# Mutations in a minibinder against a Eubacteriales acetyltransferase

The target was the [ribosomal protein bS18]-alanine N-acetyltransferase from Eubacteriales, or possibly one domain of it. Its site combined hydrophobic surfaces (W27, V61, L62, F102), acidic strand residues (E64, D66, E104) and the charged and aromatic stretch from R127 to K133.

Target sequence: MIVIRTMSERDSSAVWELEKKCFSVPWSEESIRAMFSEKGYWNLTARDDGSLVGYIGMKAVLDEADITNVAVDPDRRRQGIGKMLLRELLAKAGDMGIRRIFLEVRVSNTAARALYEQAGFRTVDVRKNYYEKPKEDAYIMVWENGERS

Starting 87-residue minibinder: MRLLNDVKRFRVEDFGWVAVRVSRKGKKVAVKLTRVSYDYDPFLLKGFEKVLREPSEEELERAIEEAAEFIRELAKKKGVKLVEIKE

Co-folded model of the target and the binder:
């Protein structure tokens, strides 16, 4: 059973191990732990029977936030874990009064873009050659809280 | 109102982009760095964040330059090449 919870510092080692599975240049364990001594970081874990299978985070300043990372265990992809994490993060953002959340995504990553669009994100900018390995443009996408009027 | 206000942009060799973003809520103005791309160790771009209340134009420009200088100093400390994007 997938359980989504607020990340705590005790999760840092497991999150670091997941980062190493997911990314060629992962966050260091030091950086992951440092988030707990800084304001504005909000992170959720997904665990399946105690095993960490995903996490999502954002950094909030005033009423805006940026997605810091979305990671799902490569062996558990296409099981809706990323979608569950994103939905819970957006619900939390709404409860916090966050008006806008931004993210960057490779223009070629059609699966992630579809996930974000289904969640209500829309493209607002293109950053040429944003990514380096390989070099690639990014779409900048925004989610806006529907109660902002 | 503009949703995205990145007032300075830098390419960090082999790591991608970082920008200085200005955000506004009421009388408060935040100067911060954009989210680091997935290809960065966030320790390299740990953070600059300054929240000002009703800043003068000069105060805001100073905070923006402080953020830019933070990026330059961090790139120098890490030994990575930095190029400001003027578009």
């Amino acid at each position: 059973m997938i359980v989504i919870r607020t990340m705590s510092e005790r999760d840092s080692s497991a999150v670091w191990e997941l980062e190493k599975k997911c990314f060629s240049v992962p966050w260091s364990e030091e950086s992951i732990r440092a988030m707990f001594s800084e304001k504005g970081y909000w992170n959720l874990t997904a665990r399946d029977d105690g095993s960490l299978v995903g996490y999502i985070g954002m950094k909030a300043v005033l009423d805006e936030a940026d997605i810091t990372n979305v990671a799902v265990d490569p062996d558990r992809r296409r099981q809706g874990i990323g979608k569950m994490l994103l939905r819970e993060l957006l619900a939390k953002a709404g409860d916090m009064g966050i008006r806008r959340i931004f993210l960057e995504v490779r223009v070629s990553n059609t699966a992630a873009r579809a996930l974000y669009e289904q969640a209500g994100f829309r493209t607002v900018d293109v950053r040429k050659n944003y990514y380096e390995k390989p070099k690639e443009d990014a779409y900048i996408m925004v989610w806006e809280n529907g109660e902002r009027s | 109102m503009r949703l995205l206000n990145d007032v300075k942009r830098f390419r960090v060799e082999d790591f991608g982009w970082v920008a200085v973003r200005v955000s506004r809520k009421g009388k408060k103005v935040a100067v911060k760095l954009t989210r680091v791309s997935y290809d960065y160790d966030p320790f390299l771009l740990k953070g600059f964040e300054k929240v000002l209340r009703e800043p003068s134009e000069e105060e805001l420009e100073r905070a923006i330059e402080e953020a830019a200088e933070f990026i330059r100093e961090l790139a120098k400390k890490k030994g990575v090449k930095l190029v400001e994007i003027k578009e």

All structures and binding outcomes here were computed by a model, not measured. Each step mutated the incumbent, the best design so far, and its mutations carried forward only if the variant ranked higher.

## Step 1: L3E, F15K, K25F, R35K

With L to E at position 3, F to K at 15, K to F at 25 and R to K at 35, the binder was predicted to associate less readily than the start. No reliable pose emerged. Shortening binder R35 may have disturbed its salt bridge to target E104.

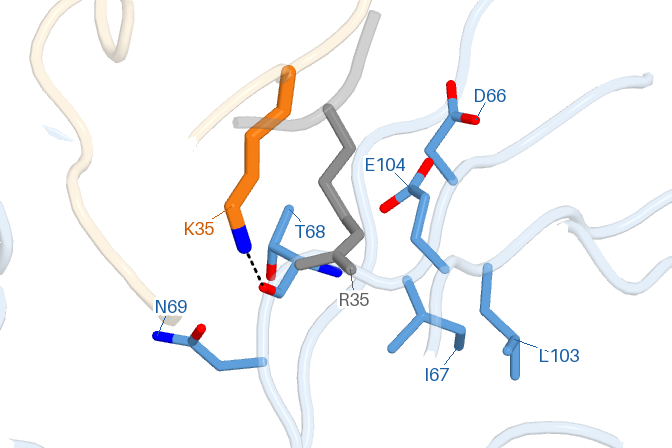
R35K near target D66, T68 and E104, with the old side chain gray, the new one orange and target residues blue. Each close-up shows one of several predicted models, with close polar atoms joined by dashes; the discussion ignores those that don't recur across predictions.

## Step 2: G16W, K25H

Were G to W at position 16 and K to H at 25 adopted, the model expected a weaker hold. Binder H25 added a hydrogen bond to target D63, but binder R11 lost its bond to the target N129 backbone, perhaps because tryptophan crowded that region.

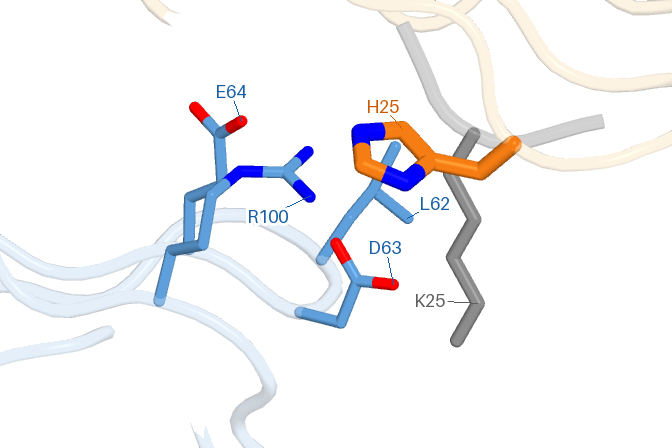
K25H beside target L62, D63, E64 and R100.

## Step 3: F15Y, A30E, R35W, Y38F

Within the binder, F to Y at position 15, A to E at 30, R to W at 35 and Y to F at 38 greatly decreased predicted affinity. The complex could not be modelled with confidence. One possible cost was a charge where binder A30 had met hydrophobic target L62.

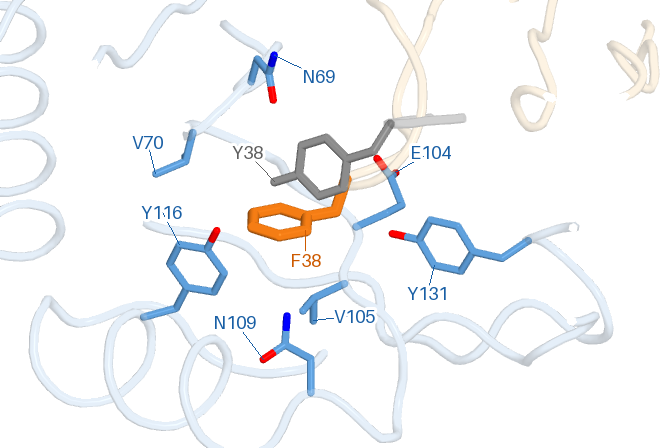
Y38F near target N69, E104, Y116 and Y131.

## Step 4: K25Q, P42G

The change was K to Q at position 25 and P to G at 42; the predicted hold was tighter, making this the incumbent. Binder Q25 lay against target L62 and D63 as lysine had. Binder G42 gave up proline's packing against target W27 and only grazed S31. These contacts did not explain the gain, though glycine may have relaxed the loop.

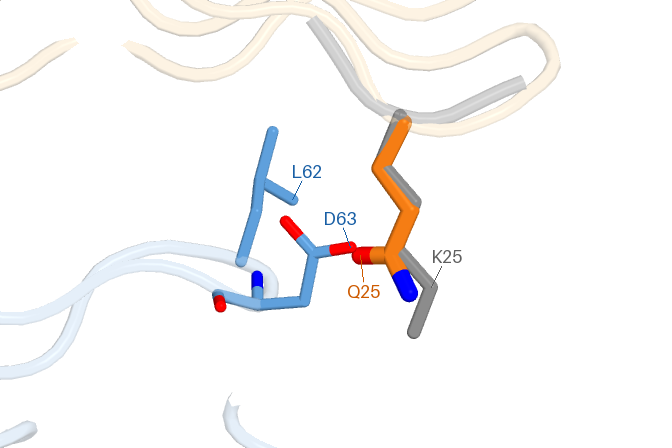
K25Q beside target L62 and D63.

## Step 5: T34F, V51G

The variant with T to F at position 34 and V to G at 51 was predicted to associate far less readily than the incumbent. It had no dependable pose. Binder T34 had made no steady contact, whereas V51 had rested on target L62; glycine removed that side chain and may have destabilized the strand.

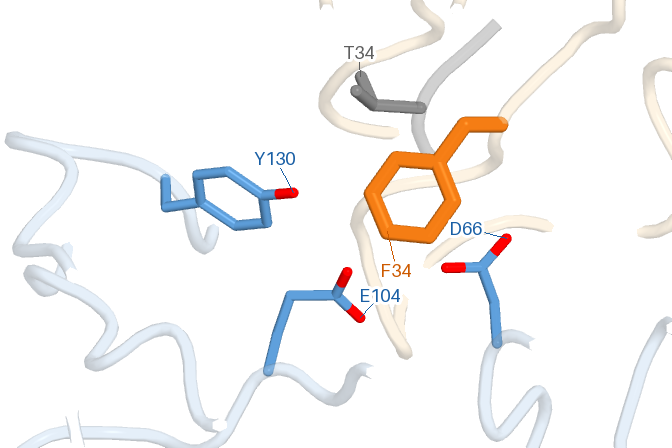
T34F near target D66, E104 and Y130.

## Step 6: G16E, R21M, Y40T, L45Y

Adopting G to E at position 16, R to M at 21, Y to T at 40 and L to Y at 45 was expected to weaken the hold greatly. The binder's placement became uncertain. Its L45 had nestled against target W27 and S31, where tyrosine may have been too large.

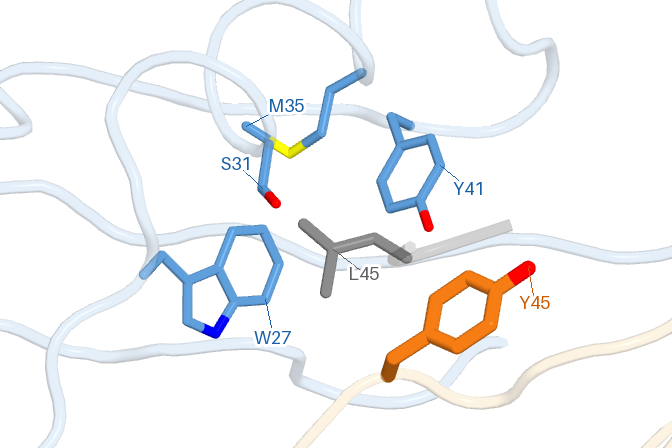
L45Y, overlaid on the earlier design's pose, with target W27, S31, M35 and Y41.

## Step 7: W17E, Q25K

Mutating W to E at position 17 and Q back to K at 25 increased predicted affinity, giving a new incumbent that retained G42. Binder E17 replaced tryptophan's packing against target R127 with a salt bridge and kept the backbone hydrogen bond to target Y130. Contacts at binder position 25 were unchanged, so charge pairing seemed the likelier cause.

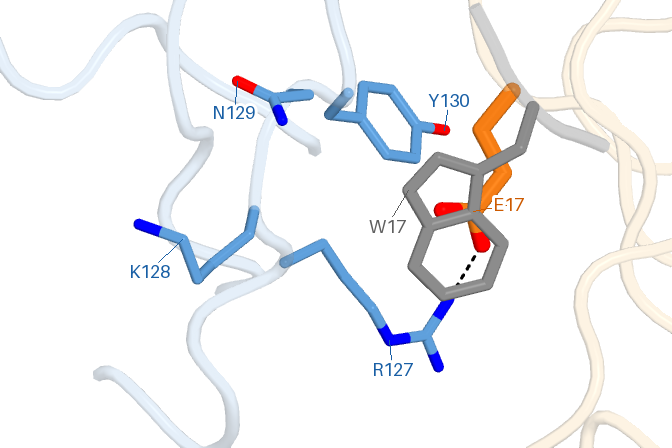
W17E beside target R127, K128, N129 and Y130.

## Step 8: D6Y, V12T

The mutations were D to Y at position 6 and V to T at 12; the modelled hold was much looser. Neutral binder Y6 touched target R127 but could not replace aspartate's salt bridge, a plausible cost. Binder position 12 stayed peripheral, while D14 lost its backbone hydrogen bond to target E132.

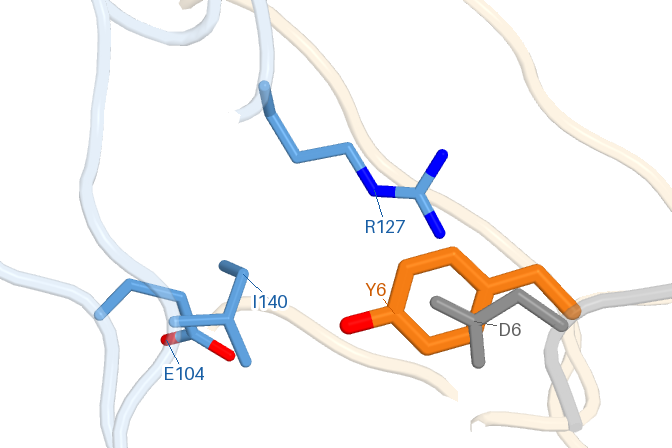
D6Y near target E104, R127 and I140.

## Step 9: D14E, E17W

With D to E at position 14 and E to W at 17, the binder was predicted to associate much less readily. Its W17 forfeited the salt bridge to target R127, and its E14 still paired with target K133 but lost the backbone bond to E132. Either loss could have mattered.

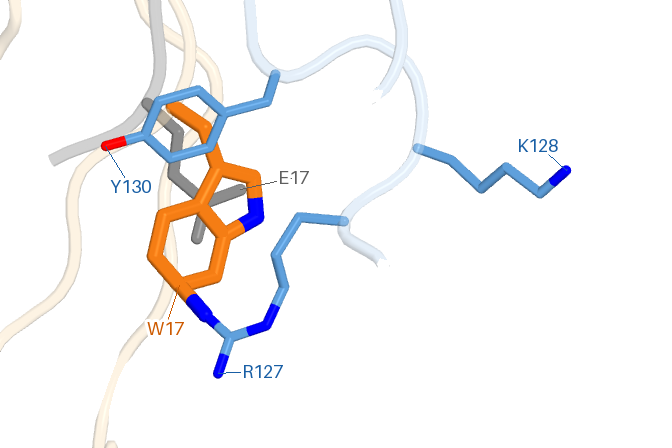
E17W beside target R127, K128 and Y130.

## Step 10: D14E, K28G

Had D to E at position 14 and K to G at 28 been kept, the predicted hold would have been weaker. Binder E14 again lacked the backbone bond to target E132, suggesting that the longer acid fitted this loop less well. Binder G28 had no side chain to cover target L62.

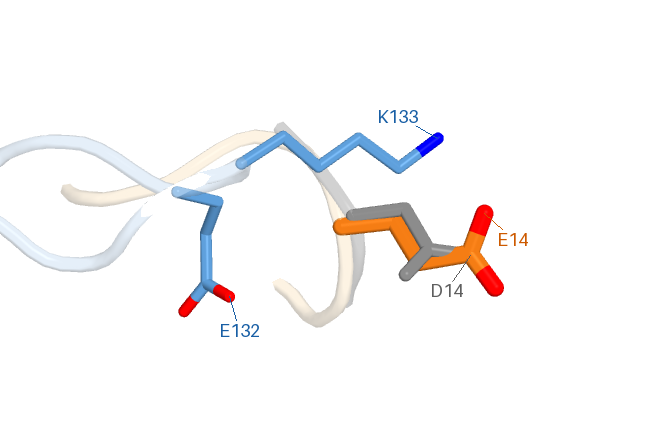
D14E beside target E132 and K133.

## Step 11: D6E, D14R

In the binder, D to E at position 6 and D to R at 14 decreased computed affinity. Its E6 preserved the salt bridge to target R127. Its R14 kept the backbone bond to target E132 but faced K133 with a like charge, probably turning attraction into repulsion.

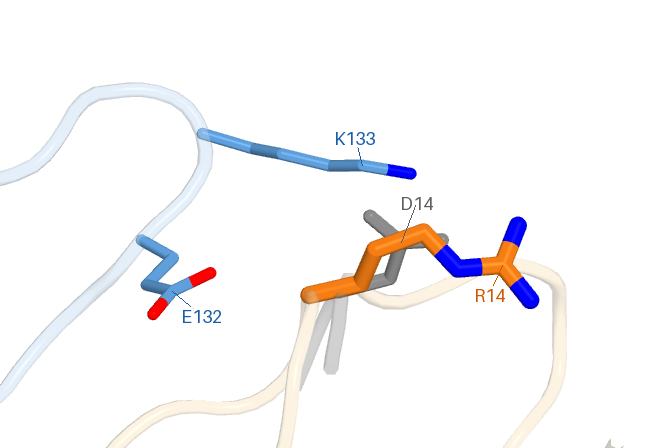
D14R beside target E132 and K133.

## Step 12: A30M, K46E

The change was A to M at position 30 and K to E at 46; the expected hold was far looser. Binder position 30 switched from target L62 to V61, while 46 still only brushed target E38. Binder D39 lost contact with target W27 and S31, hinting that bulk or charge reversal had unsettled the wider interface.

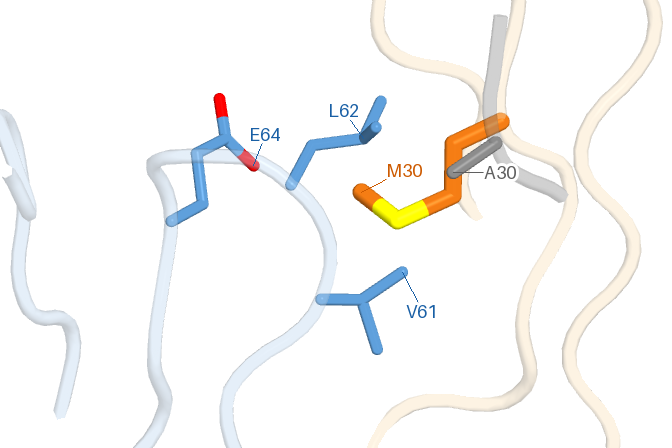
A30M near target V61, L62 and E64.

## Step 13: D6Y, A30M

The variant carrying D to Y at position 6 and A to M at 30 was predicted to associate far less readily. Binder Y6 again lacked the salt bridge to target R127. Binder M30 reached target V61 as well as L62, but the pose shifted, possibly to accommodate it.

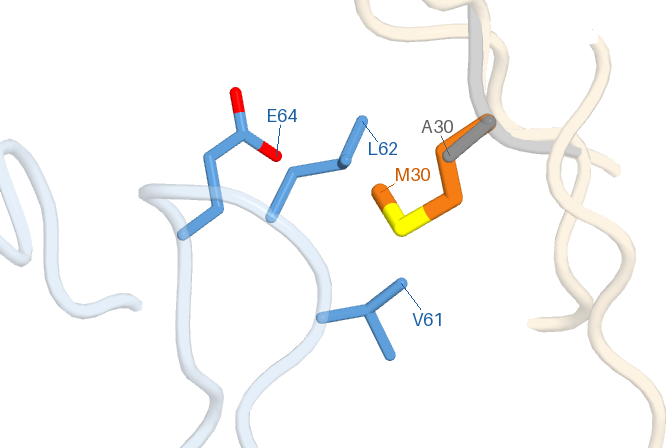
A30M with target V61, L62 and E64.

## Step 14: E17D, R35Q

Were E to D at position 17 and R to Q at 35 adopted, the model expected a much weaker hold. No trustworthy pose remained. Both replaced residues had leaned on target Y130, and the shorter aspartate may have struggled to reach target R127.

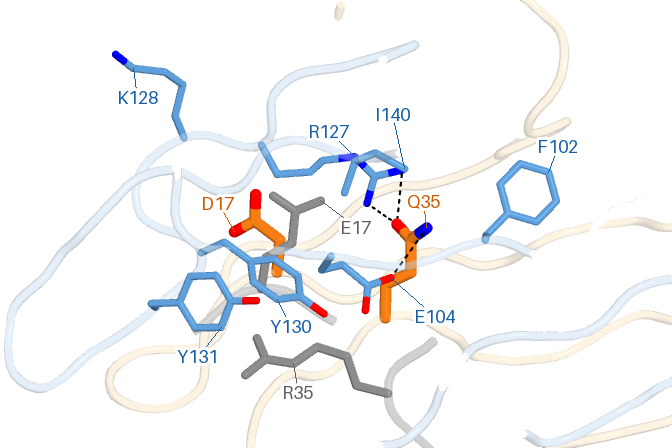
R35Q and E17D near target E104, R127 and Y130.

## Step 15: E17R, K28G, R35L, Y40K

Together, E to R at position 17, K to G at 28, R to L at 35 and Y to K at 40 sharply decreased predicted affinity. The model could not place the binder reliably. Repulsion between binder R17 and target R127 was one candidate cause, alongside lost packing against target L62 and V25.

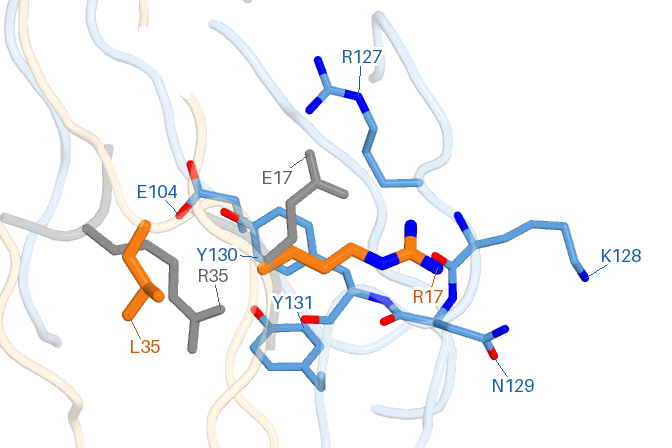
R35L and E17R, overlaid on the earlier design's pose, with target E104, R127 and Y130.

## Step 16: E17W, Y40R

The mutations were E to W at position 17 and Y to R at 40; the computed hold was far looser. Binder W17 regained a hydrogen bond to the target K128 backbone but surrendered the R127 salt bridge. Binder R40 scarcely reached target V25, where tyrosine had packed, and neighbouring D39 let go of target W27 and S31.

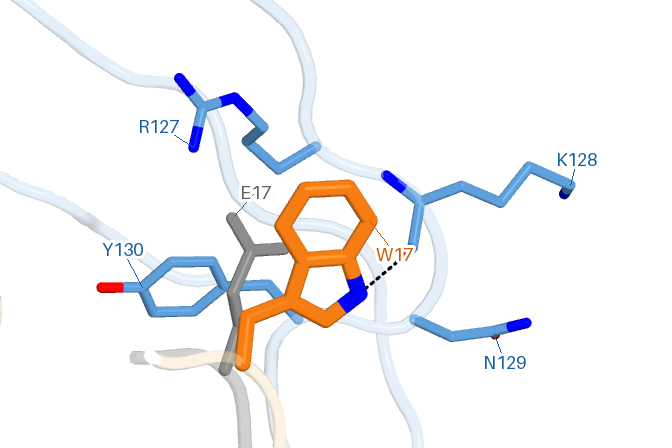
E17W beside target R127, K128, N129 and Y130.

## Step 17: G16I, T34M

With G to I at position 16 and T to M at 34, the binder was predicted to associate much less readily. Its M34 gained packing against target D66, but its I16 made no steady contact and its E17 lost the backbone bond to target Y130. Branched isoleucine may have disfavored a conformation that glycine allowed.

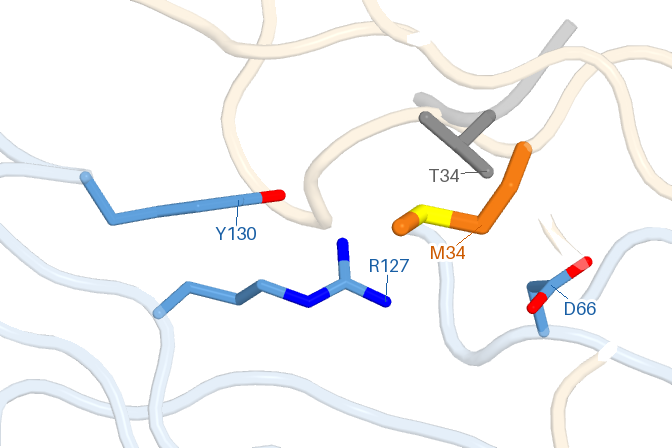
T34M near target D66, R127 and Y130.

## Step 18: K28M, V29I, R35P, S37G

Adopting K to M at position 28, V to I at 29, R to P at 35 and S to G at 37 was expected to tighten the hold, and this variant became the incumbent. Binder M28 still covered target L62, which binder I29 only skimmed. Binder P35 largely withdrew from target Y130, and binder G37 left target T68 but kept its backbone bond to W27. Between them, binder V36 gained packing against target D66, so proline and glycine may have reshaped the loop favorably.

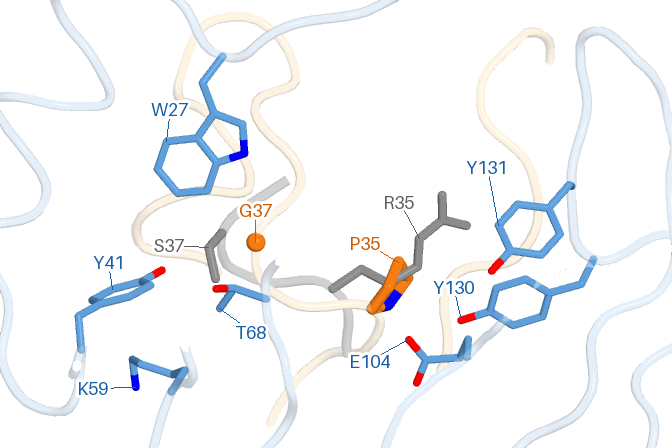
S37G and R35P near target W27, T68, E104 and Y130.

## Step 19: D6Y, G16A

Within the binder, D to Y at position 6 and G to A at 16 decreased predicted affinity. Its A16 gained packing against target Y130, apparently too little to offset the lost salt bridge from binder position 6 to target R127 and the lost backbone bond from binder D14 to target E132.

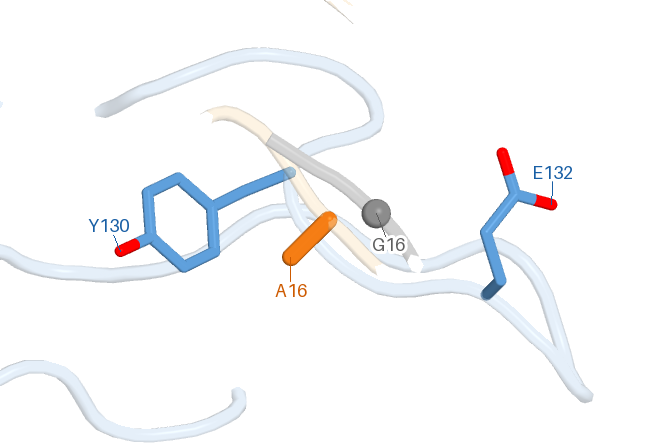
G16A beside target Y130 and E132.

## What this target wanted from a binder

The best design came from step 18 and was predicted to bind far better than the start. It differed by carrying E17, M28, I29, P35, G37 and G42.

Final sequence: MRLLNDVKRFRVEDFGEVAVRVSRKGKMIAVKLTPVGYDYDGFLLKGFEKVLREPSEEELERAIEEAAEFIRELAKKKGVKLVEIKE

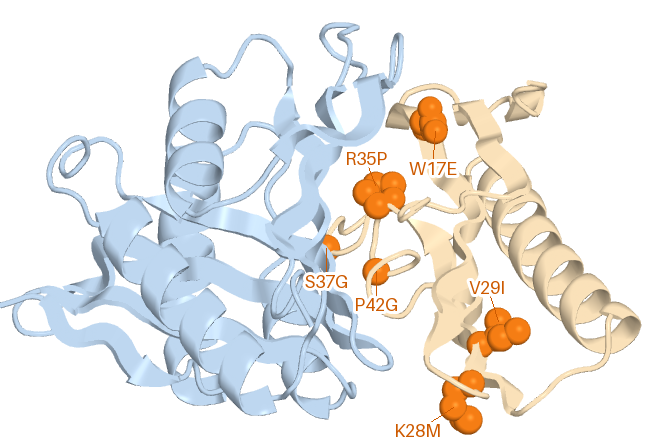
The whole final complex, with the target pale blue, the binder pale orange and side chains that differ from the start as orange spheres.

Mutations always came in groups, so single-position preferences remained inferences. The predictions favored acids facing the target's basic residues: binder D6 and E17 at target R127, and binder D14 beside target K133, supported by backbone bonds to target Y130 and E132.

Elsewhere, the preferred design covered target L62 with small A30 and the long side chains of K25 and M28. Binder L3 and L4 lay on target F102, while binder L45 and D39 met target W27 and S31. Binder R21 and K32 paired with target D66, binder K46 with target E38, and binder E49 with target K59. Proline at binder position 35 and glycine at 37 and 42 appeared to suit the loop.

The predictions disfavored variants that removed the binder's acids at positions 6, 14 or 17, changed their length, replaced G16, enlarged A30 or T34, or cut positions 28 or 51 back to glycine.